# Reading a nanobody interface with a DUF4180 protein

The target is a bacterial DUF4180 domain-containing protein.

Target sequence: MNITVNEKDGSRVAVISSDSLIIKNVDDALDLLADVHYNHGCDKMLVRKENIVEDFFELSTRLAGEILQKYTNYQMAIAIVGEFGSYNSKSLNDFIYECNQGKKIVFRSTEEEALEALHSID

Starting nanobody: EVQLVESGGGLVQPGRSLTLSCAASGFTLSEYSSGWYRQAPGKQRELVAAIRGSSTNYADSVKGRFTISRDNAKNSIYLQMNSLRPEDTALYYCAAVKVVDGGLNDYWGQGTQVTVSS

The two are predicted to dock like this:
């Protein structure tokens, strides 16, 4: 796993790069949050869909709800980059829509769009 | 009782050096990610240096001038600050964090003032 910092006008985003799953459960997500915040001084991160276990995107597992509530509680903004339409899930689509109405939890199709969204947070 | 206690701050002239110390009690510091943060008046708190296992990371503004180290026998971390500049003037905090049972367990010190002025 590699963490690089994208900086624009004082805004710092931790960009997560890995060939493998990074977030498999709540403790993995919190370990990443702590690394991003305490070791890289960032309160914003960008993660690719491929680095997140598929159970996250099955809302009935409650994994997404639990992880994202923890991230909200710890003031960590997150962008998830990938294609989400292939799941054919109304509940996931509704969840993504609701998240995207805010600024702190966003789903985008490209890294460039995700960085733009994260850097717009004050 | 769990504590982090910073020491070593003070008033120094530009170009001089200081060593900050942070002693942990009530927990084993090597089990945590730990580091130094600073906050100047009217500014946001920022990371200065962090240590996790054998890995270290530094803010760009201090790279090459500051060195973080850990002494497990003394349950302490240190910040060697060389070539100090007026911009380094801040309240310096020690912090440690670990994931425990689905949450973050973090500790912060009270801070030690570093003032760099002629």
């Amino acid at each position: 796993m590699n963490i690089t910092v994208n900086e624009k006008d004082g805004s710092r985003v931790a960009v997560i790069s890995s060939d493998s799953l990074i977030i498999k459960n709540v403790d993995d997500a919190l370990d990443l949050l702590a690394d991003v915040h305490y070791n890289h001084g960032c309160d914003k991160m960008l993660v690719r869909k491929e680095n997140i276990v598929e159970d996250f995107f099955e809302l009935s597992t409650r994994l997404a709800g639990e992880i994202l509530q923890k991230y909200t509680n710890y003031q960590m903004a997150i962008a998830i980059v990938g294609e989400f339409g292939s799941y054919n899930s109304k509940s996931l689509n509704d969840f993504i829509y609701e998240c995207n109405q805010g600024k702190k939890i966003v789903f985008r199709s490209t890294e460039e769009e995700a960085l733009e969204a994260l850097h717009s947070i004050d | 009782e769990v504590q982090l206690v910073e020491s070593g701050g003070g008033l120094v002239q530009p170009g001089r050096s200081l060593t900050l110390s942070c002693a942990a009690s009530g927990f084993t510091l090597s089990e945590y990610s730990s580091g130094w943060y600073r906050q100047a008046p009217g500014k946001q708190r920022e990371l200065v240096a962090a240590i996790r296992g054998s890995s270290t990371n530094y803010a760009d503004s201090v790279k090459g001038r500051f060195t973080i180290s850990r002494d497990n026998a003394k349950n302490s971390i240190y910040l060697q600050m060389n070539s100090l500049r007026p911009e380094d003037t801040a309240l310096y905090y020690c912090a440690a964090v670990k994931v425990v049972d689905g949450g973050l367990n973090d500790y912060w010190g009270q801070g030690t003032q570093v003032t760099v002025s002629s």

Every structure and change in binding here comes from prediction, not measurement.

## The CDRs facing target N39 and Y74

Step 1 pairs swaps in CDR1 and CDR3, S33→Y/L104→I (numbered sequentially along the chain), and is inferior to the starting design by the score. Binder S33 only grazes target N39, while L104 rests against target Y74 and makes a backbone hydrogen bond to it. The variant cannot be placed confidently, and neither swap can be singled out.

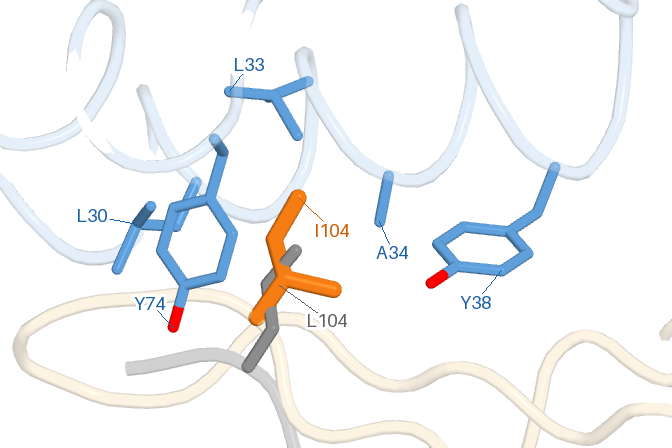
L104→I overlaid on the earlier pose, with the old side chain gray, the new one orange and target residues, including A34 and Y74, blue. Each close-up shows one of several predicted models, with close polar atoms joined by dashes; a bond that most other predictions lack is treated as absent in the text.

Step 2, N57→Y in CDR2, is inferior by the score. The asparagine hydrogen-bonds to the backbone of target N39, whereas tyrosine yields no reliable pose. Its ring may be too large for so close an approach.

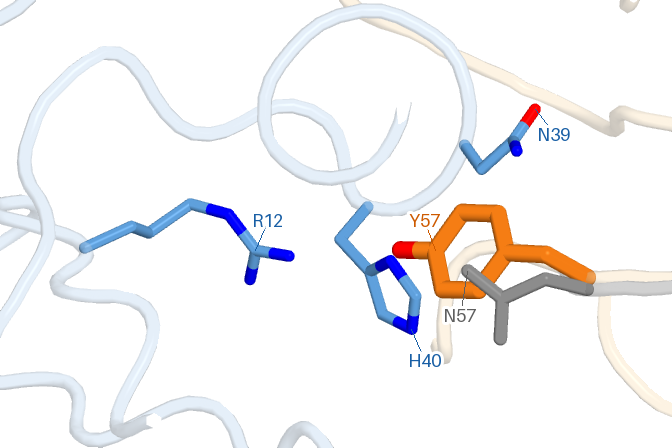
N57→Y on the earlier pose, with target R12, N39 and H40.

## Along the target helix from D27 to N39

Step 3 makes V97→Y in CDR3, which is superior by the score and becomes the best design so far. Valine touches only target Y38. Tyrosine keeps that contact, reaches target A34 and hydrogen-bonds to N39, so a ring with a polar tip appears to suit this partly nonpolar, partly polar surface.

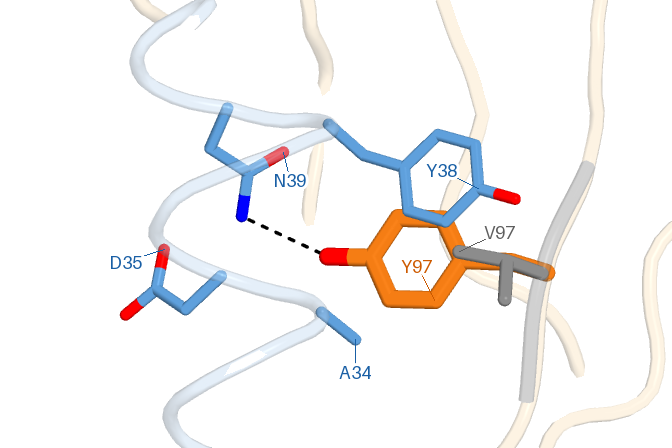
V97→Y beside target A34, D35, Y38 and N39.

In step 4, the nearby swap V99→Y is far inferior by the score. Valine nestles against target D27, L30 and D31, but the tyrosine variant has no dependable placement. There is probably room here only for a compact side chain.

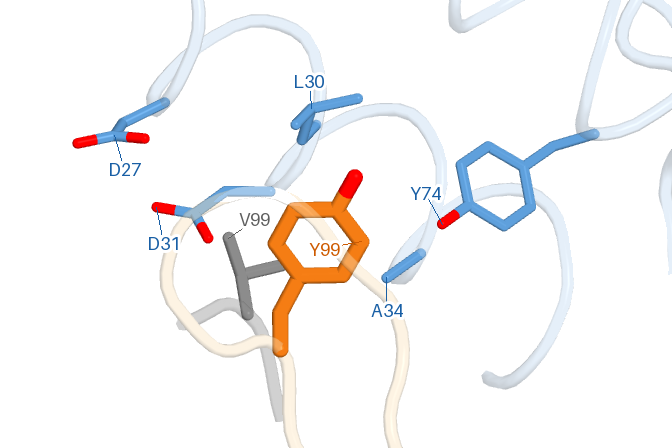
V99→Y beside target D27, L30 and D31.

Step 5, R52→N/D106→M in CDR2 and CDR3, is far inferior by the score. Binder R52 forms a salt bridge with target D35, and D106 both touches and hydrogen-bonds to target Y38. Asparagine has no charge to offer and methionine hydrogen-bonds poorly, but the new pose is uncertain and either swap could be responsible.

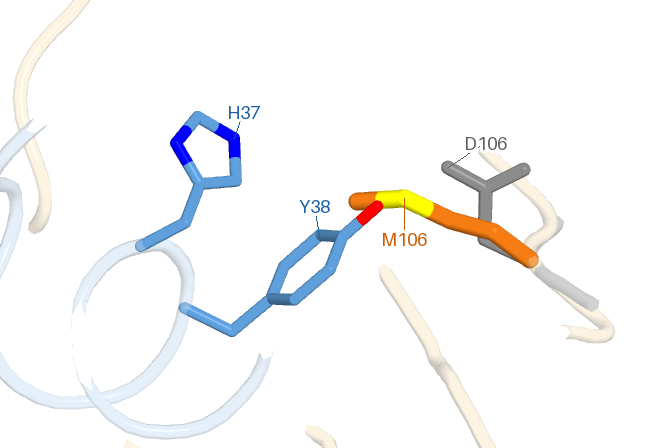
D106→M on the earlier pose, with target H37 and Y38.

Step 6 tries Y97→F, and the result is inferior by the score. Phenylalanine still lies against target A34 and Y38, but the hydrogen bond to N39 is gone. Since the side chains differ only by a hydroxyl, that bond likely supplies part of tyrosine's advantage.

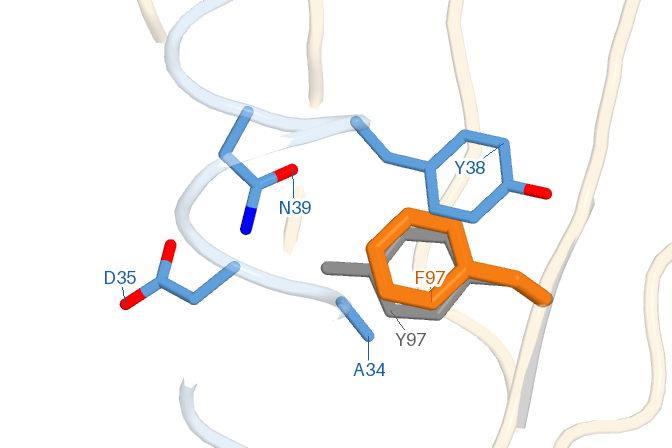
Y97→F beside target A34, Y38 and N39.

## CDR3 beside target Y74

By the score, L104→R in step 7 is far inferior. Leucine sits against target Y38 and Y74, with a backbone hydrogen bond to the latter, while arginine gives no convincing complex. A long, charged side chain is probably hard to bury on this aromatic surface.

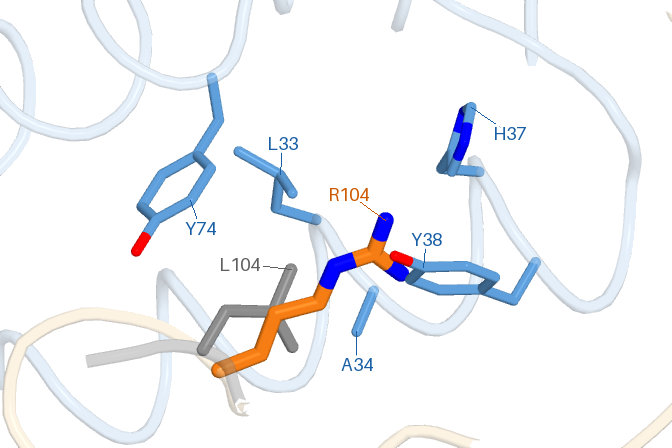
L104→R on the earlier pose, with target A34, Y38 and Y74.

Step 8, L104→I alone, is superior by the score and is carried forward with Y97. Isoleucine retains both interactions with target Y74 and trades contact with Y38 for A34. Branching closer to the backbone may fit the same nonpolar volume more snugly. This casts suspicion on S33→Y in step 1, although that variant also lacks Y97.

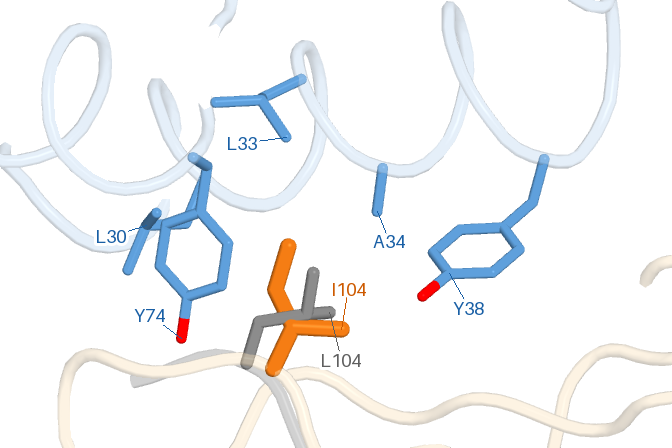
L104→I beside target A34, Y38 and Y74.

Step 9 combines G103→T/I104→T and is far inferior by the score. Binder G103 brushes target L30 and Y74, and I104 lies against target A34 and Y74; with the threonines, no trustworthy pose emerges. The cause could be a restricted backbone at 103, lost nonpolar surface at 104, or both.

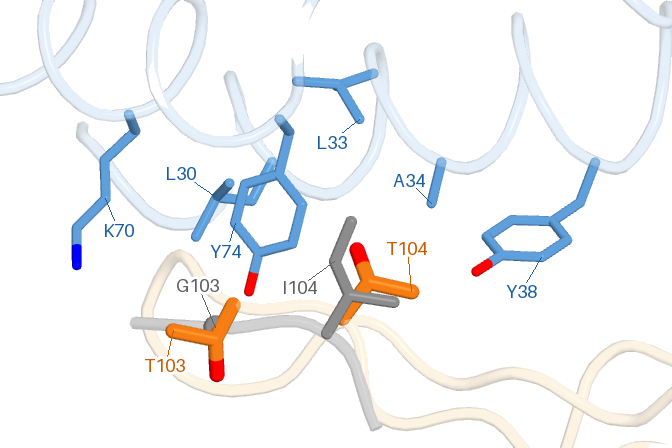
G103→T/I104→T on the earlier pose, with target L30, A34 and Y74.

## The surface around target A34, Y38 and N39

The CDR3 pair in step 10, Y97→S/V99→N, is far inferior by the score. Binder Y97 covers target A34, Y38 and N39, hydrogen-bonding to N39, while V99 meets target L30 and D31. The variant's placement is unresolved, plausibly because small polar side chains replace this packing poorly.

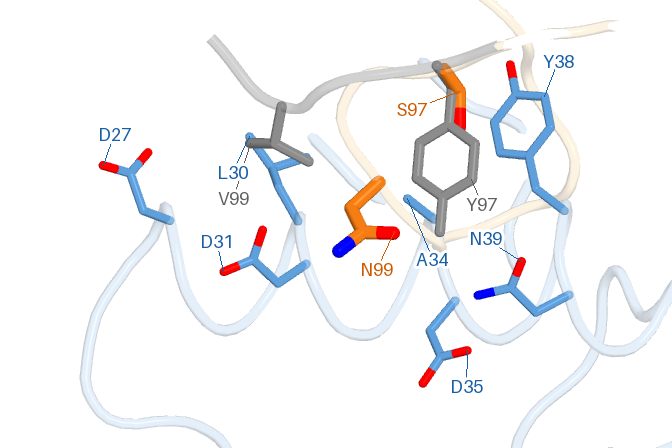
Y97→S/V99→N on the earlier pose, with target L30, D31, Y38 and N39.

Step 11 is the reversion Y97→V, which is far inferior by the score. Valine keeps target Y38 but gives up A34 and N39, and binder I104 also loses touch with target A34. A new hydrogen bond from binder S33 to target N39 does not compensate. The tyrosine may therefore help seat other parts of CDR3.

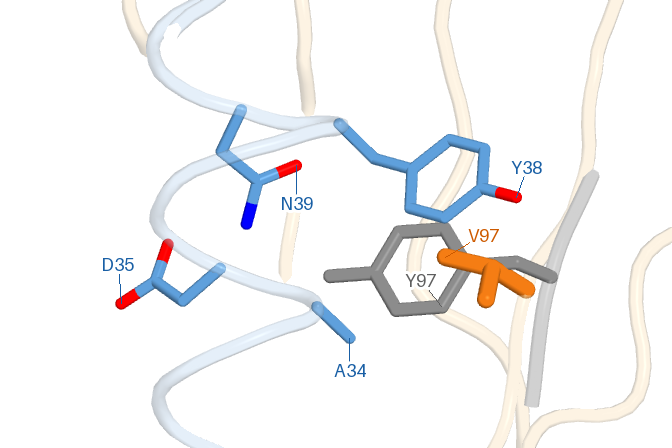
Y97→V beside target A34, Y38 and N39.

With Y97→F/D106→Y, step 12 is far inferior by the score. The swaps remove the groups that hydrogen-bond to target N39 and Y38, respectively, and leave no reliable pose. The drop exceeds that of step 6, hinting that tyrosine at 106 adds a cost, though the designs also differ at 104.

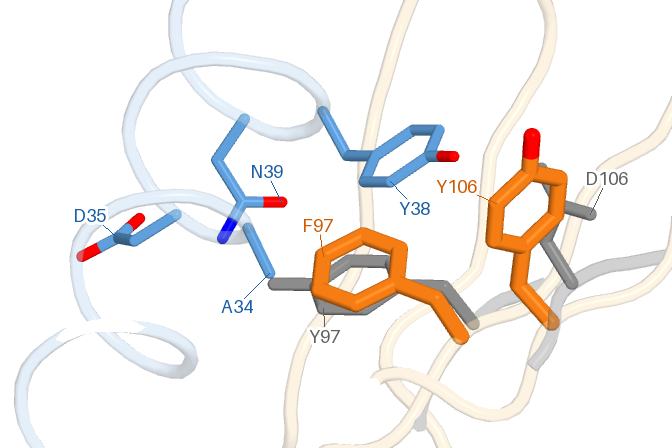
Y97→F/D106→Y beside target A34, Y38 and N39.

Step 13, R52→H/V100→G in CDR2 and CDR3, is superior by the score, and both swaps join the best design so far. Arginine's salt bridge to target D35 gives way to a histidine that touches and hydrogen-bonds to target N39. Binder position 100 makes no lasting contact before or after, but glycine could let the loop bend differently, so the credit cannot be assigned.

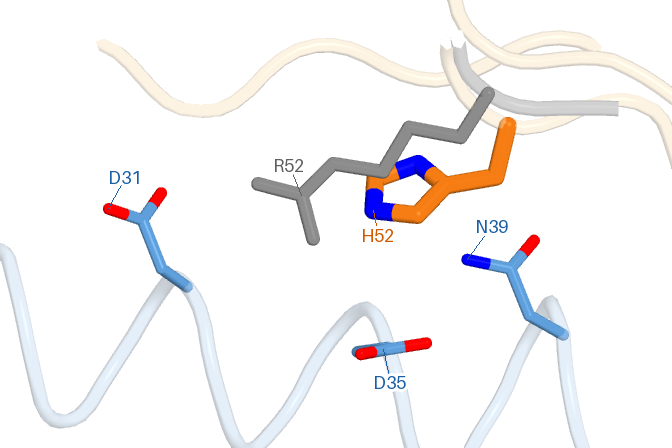
R52→H beside target D31, D35 and N39.

In step 14, Y97→N is far inferior by the score. Tyrosine spans target A34 and Y38 while bonding to N39; the asparagine variant cannot be positioned with confidence. Hydrogen-bonding ability seems insufficient without the ring's reach and surface.

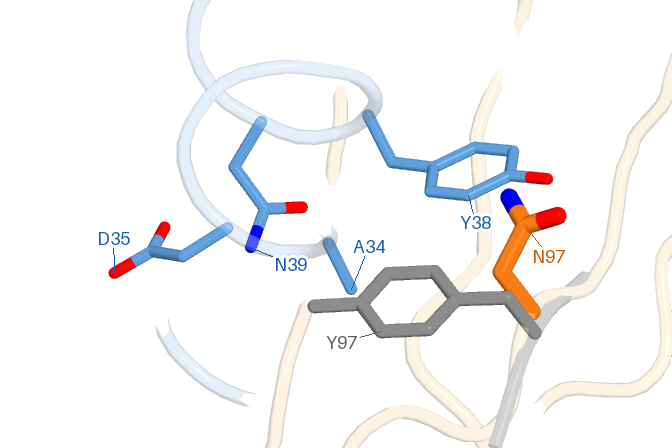
Y97→N on the earlier pose, with target A34, Y38 and N39.

## Around target D27, D31 and D35

Step 15 makes G103→R in CDR3, which is superior by the score and is kept. Like glycine, arginine only skims target L30 and Y74, but it also grazes D27, and binder G102 gains a backbone hydrogen bond to that aspartate. Charge attraction or a small shift of the loop may explain the gain.

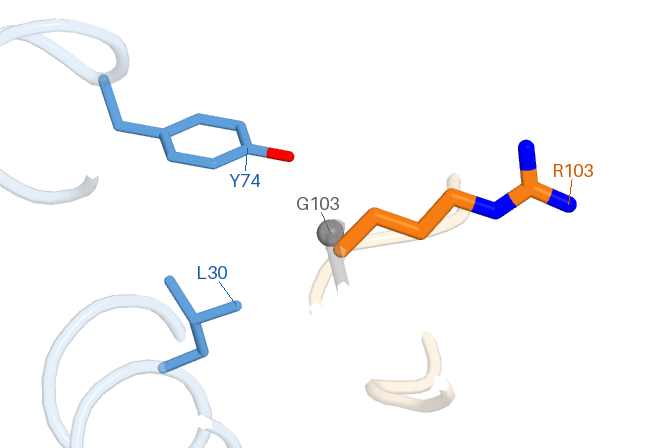
G103→R beside target L30 and Y74.

By the score, step 16, R103→I, is inferior. Isoleucine preserves the faint contacts with target L30 and Y74 but not with D27. This fits the idea that arginine helps through its reach and charge.

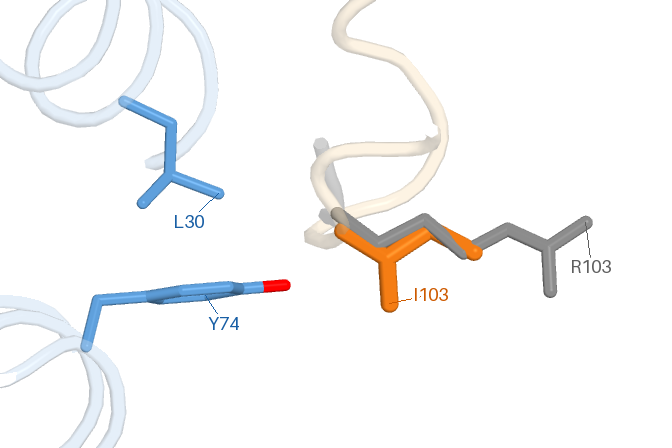
R103→I beside target L30 and Y74.

Step 17, H52→K/D106→L in CDR2 and CDR3, is superior by the score and becomes the best design so far. Lysine exchanges histidine's contacts with target N39 for salt bridges to D31 and D35. Leucine stays against target Y38 without aspartate's hydrogen bond, and binder I104 loses its backbone bond to target Y74. Charge pairing, nonpolar packing or both may outweigh those losses.

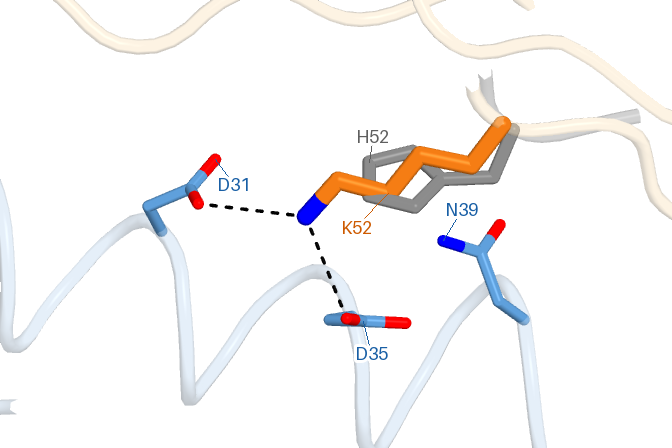
H52→K beside target D31, D35 and N39.

Step 18, A50→Q/G102→Y in CDR2 and CDR3, is far inferior by the score. Binder A50 sits against target N39, and G102 makes backbone hydrogen bonds to target D27 and K70. The variant has no credible pose, and added bulk could crowd either site.

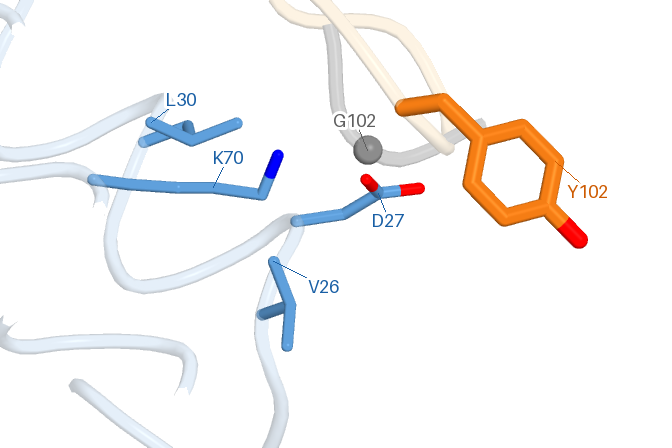
G102→Y on the earlier pose, with target D27, L30 and K70.

## The whole interface

The best design overall comes from step 17 and is far superior to the start by the score. It carries R52→K/V97→Y/V100→G/G103→R/L104→I/D106→L, and its interface is predicted with confidence.

Final nanobody: EVQLVESGGGLVQPGRSLTLSCAASGFTLSEYSSGWYRQAPGKQRELVAAIKGSSTNYADSVKGRFTISRDNAKNSIYLQMNSLRPEDTALYYCAAYKVGDGRINLYWGQGTQVTVSS

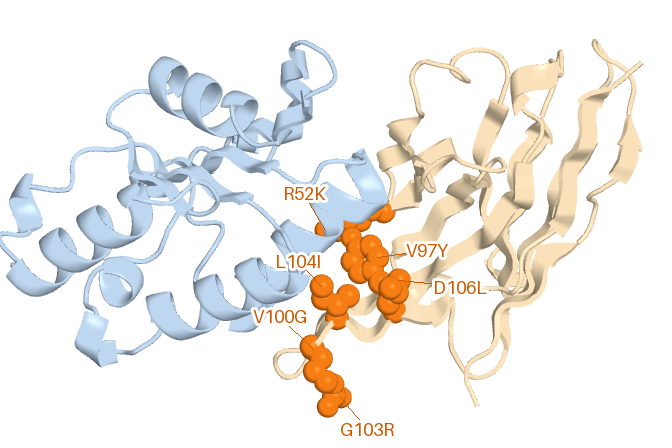
The final complex, with the target pale blue, the binder pale orange and side chains that differ from the start as orange spheres.

The predictions favor a binder that covers the nonpolar surface formed by target L30, A34, Y38 and Y74 and meets the polar groups beside it. The clearest preference is for tyrosine at binder position 97, with its ring against target A34 and Y38 and, in the final model, hydrogen bonds to N39 and the backbone of D35. Compact nonpolar side chains suit the neighboring sites: valine at 99 and isoleucine at 104.

Near the target's aspartates, the predictions favor arginine at binder position 103 and lysine at 52. Lysine's gain is seen only together with leucine at 106, and histidine at 52 also features in a gain alongside glycine at 100, so a salt bridge there is not a strict requirement. Binder Y37 and N57 retain hydrogen bonds to the target backbone, and L47 rests on target H40, although the framework positions 37 and 47 are untested.

The predictions argue against removing the ring or hydroxyl at binder position 97, placing tyrosine at 57 or 99, and putting arginine at 104. Less firmly, because the two change together, they favor keeping positions 50 and 102 small.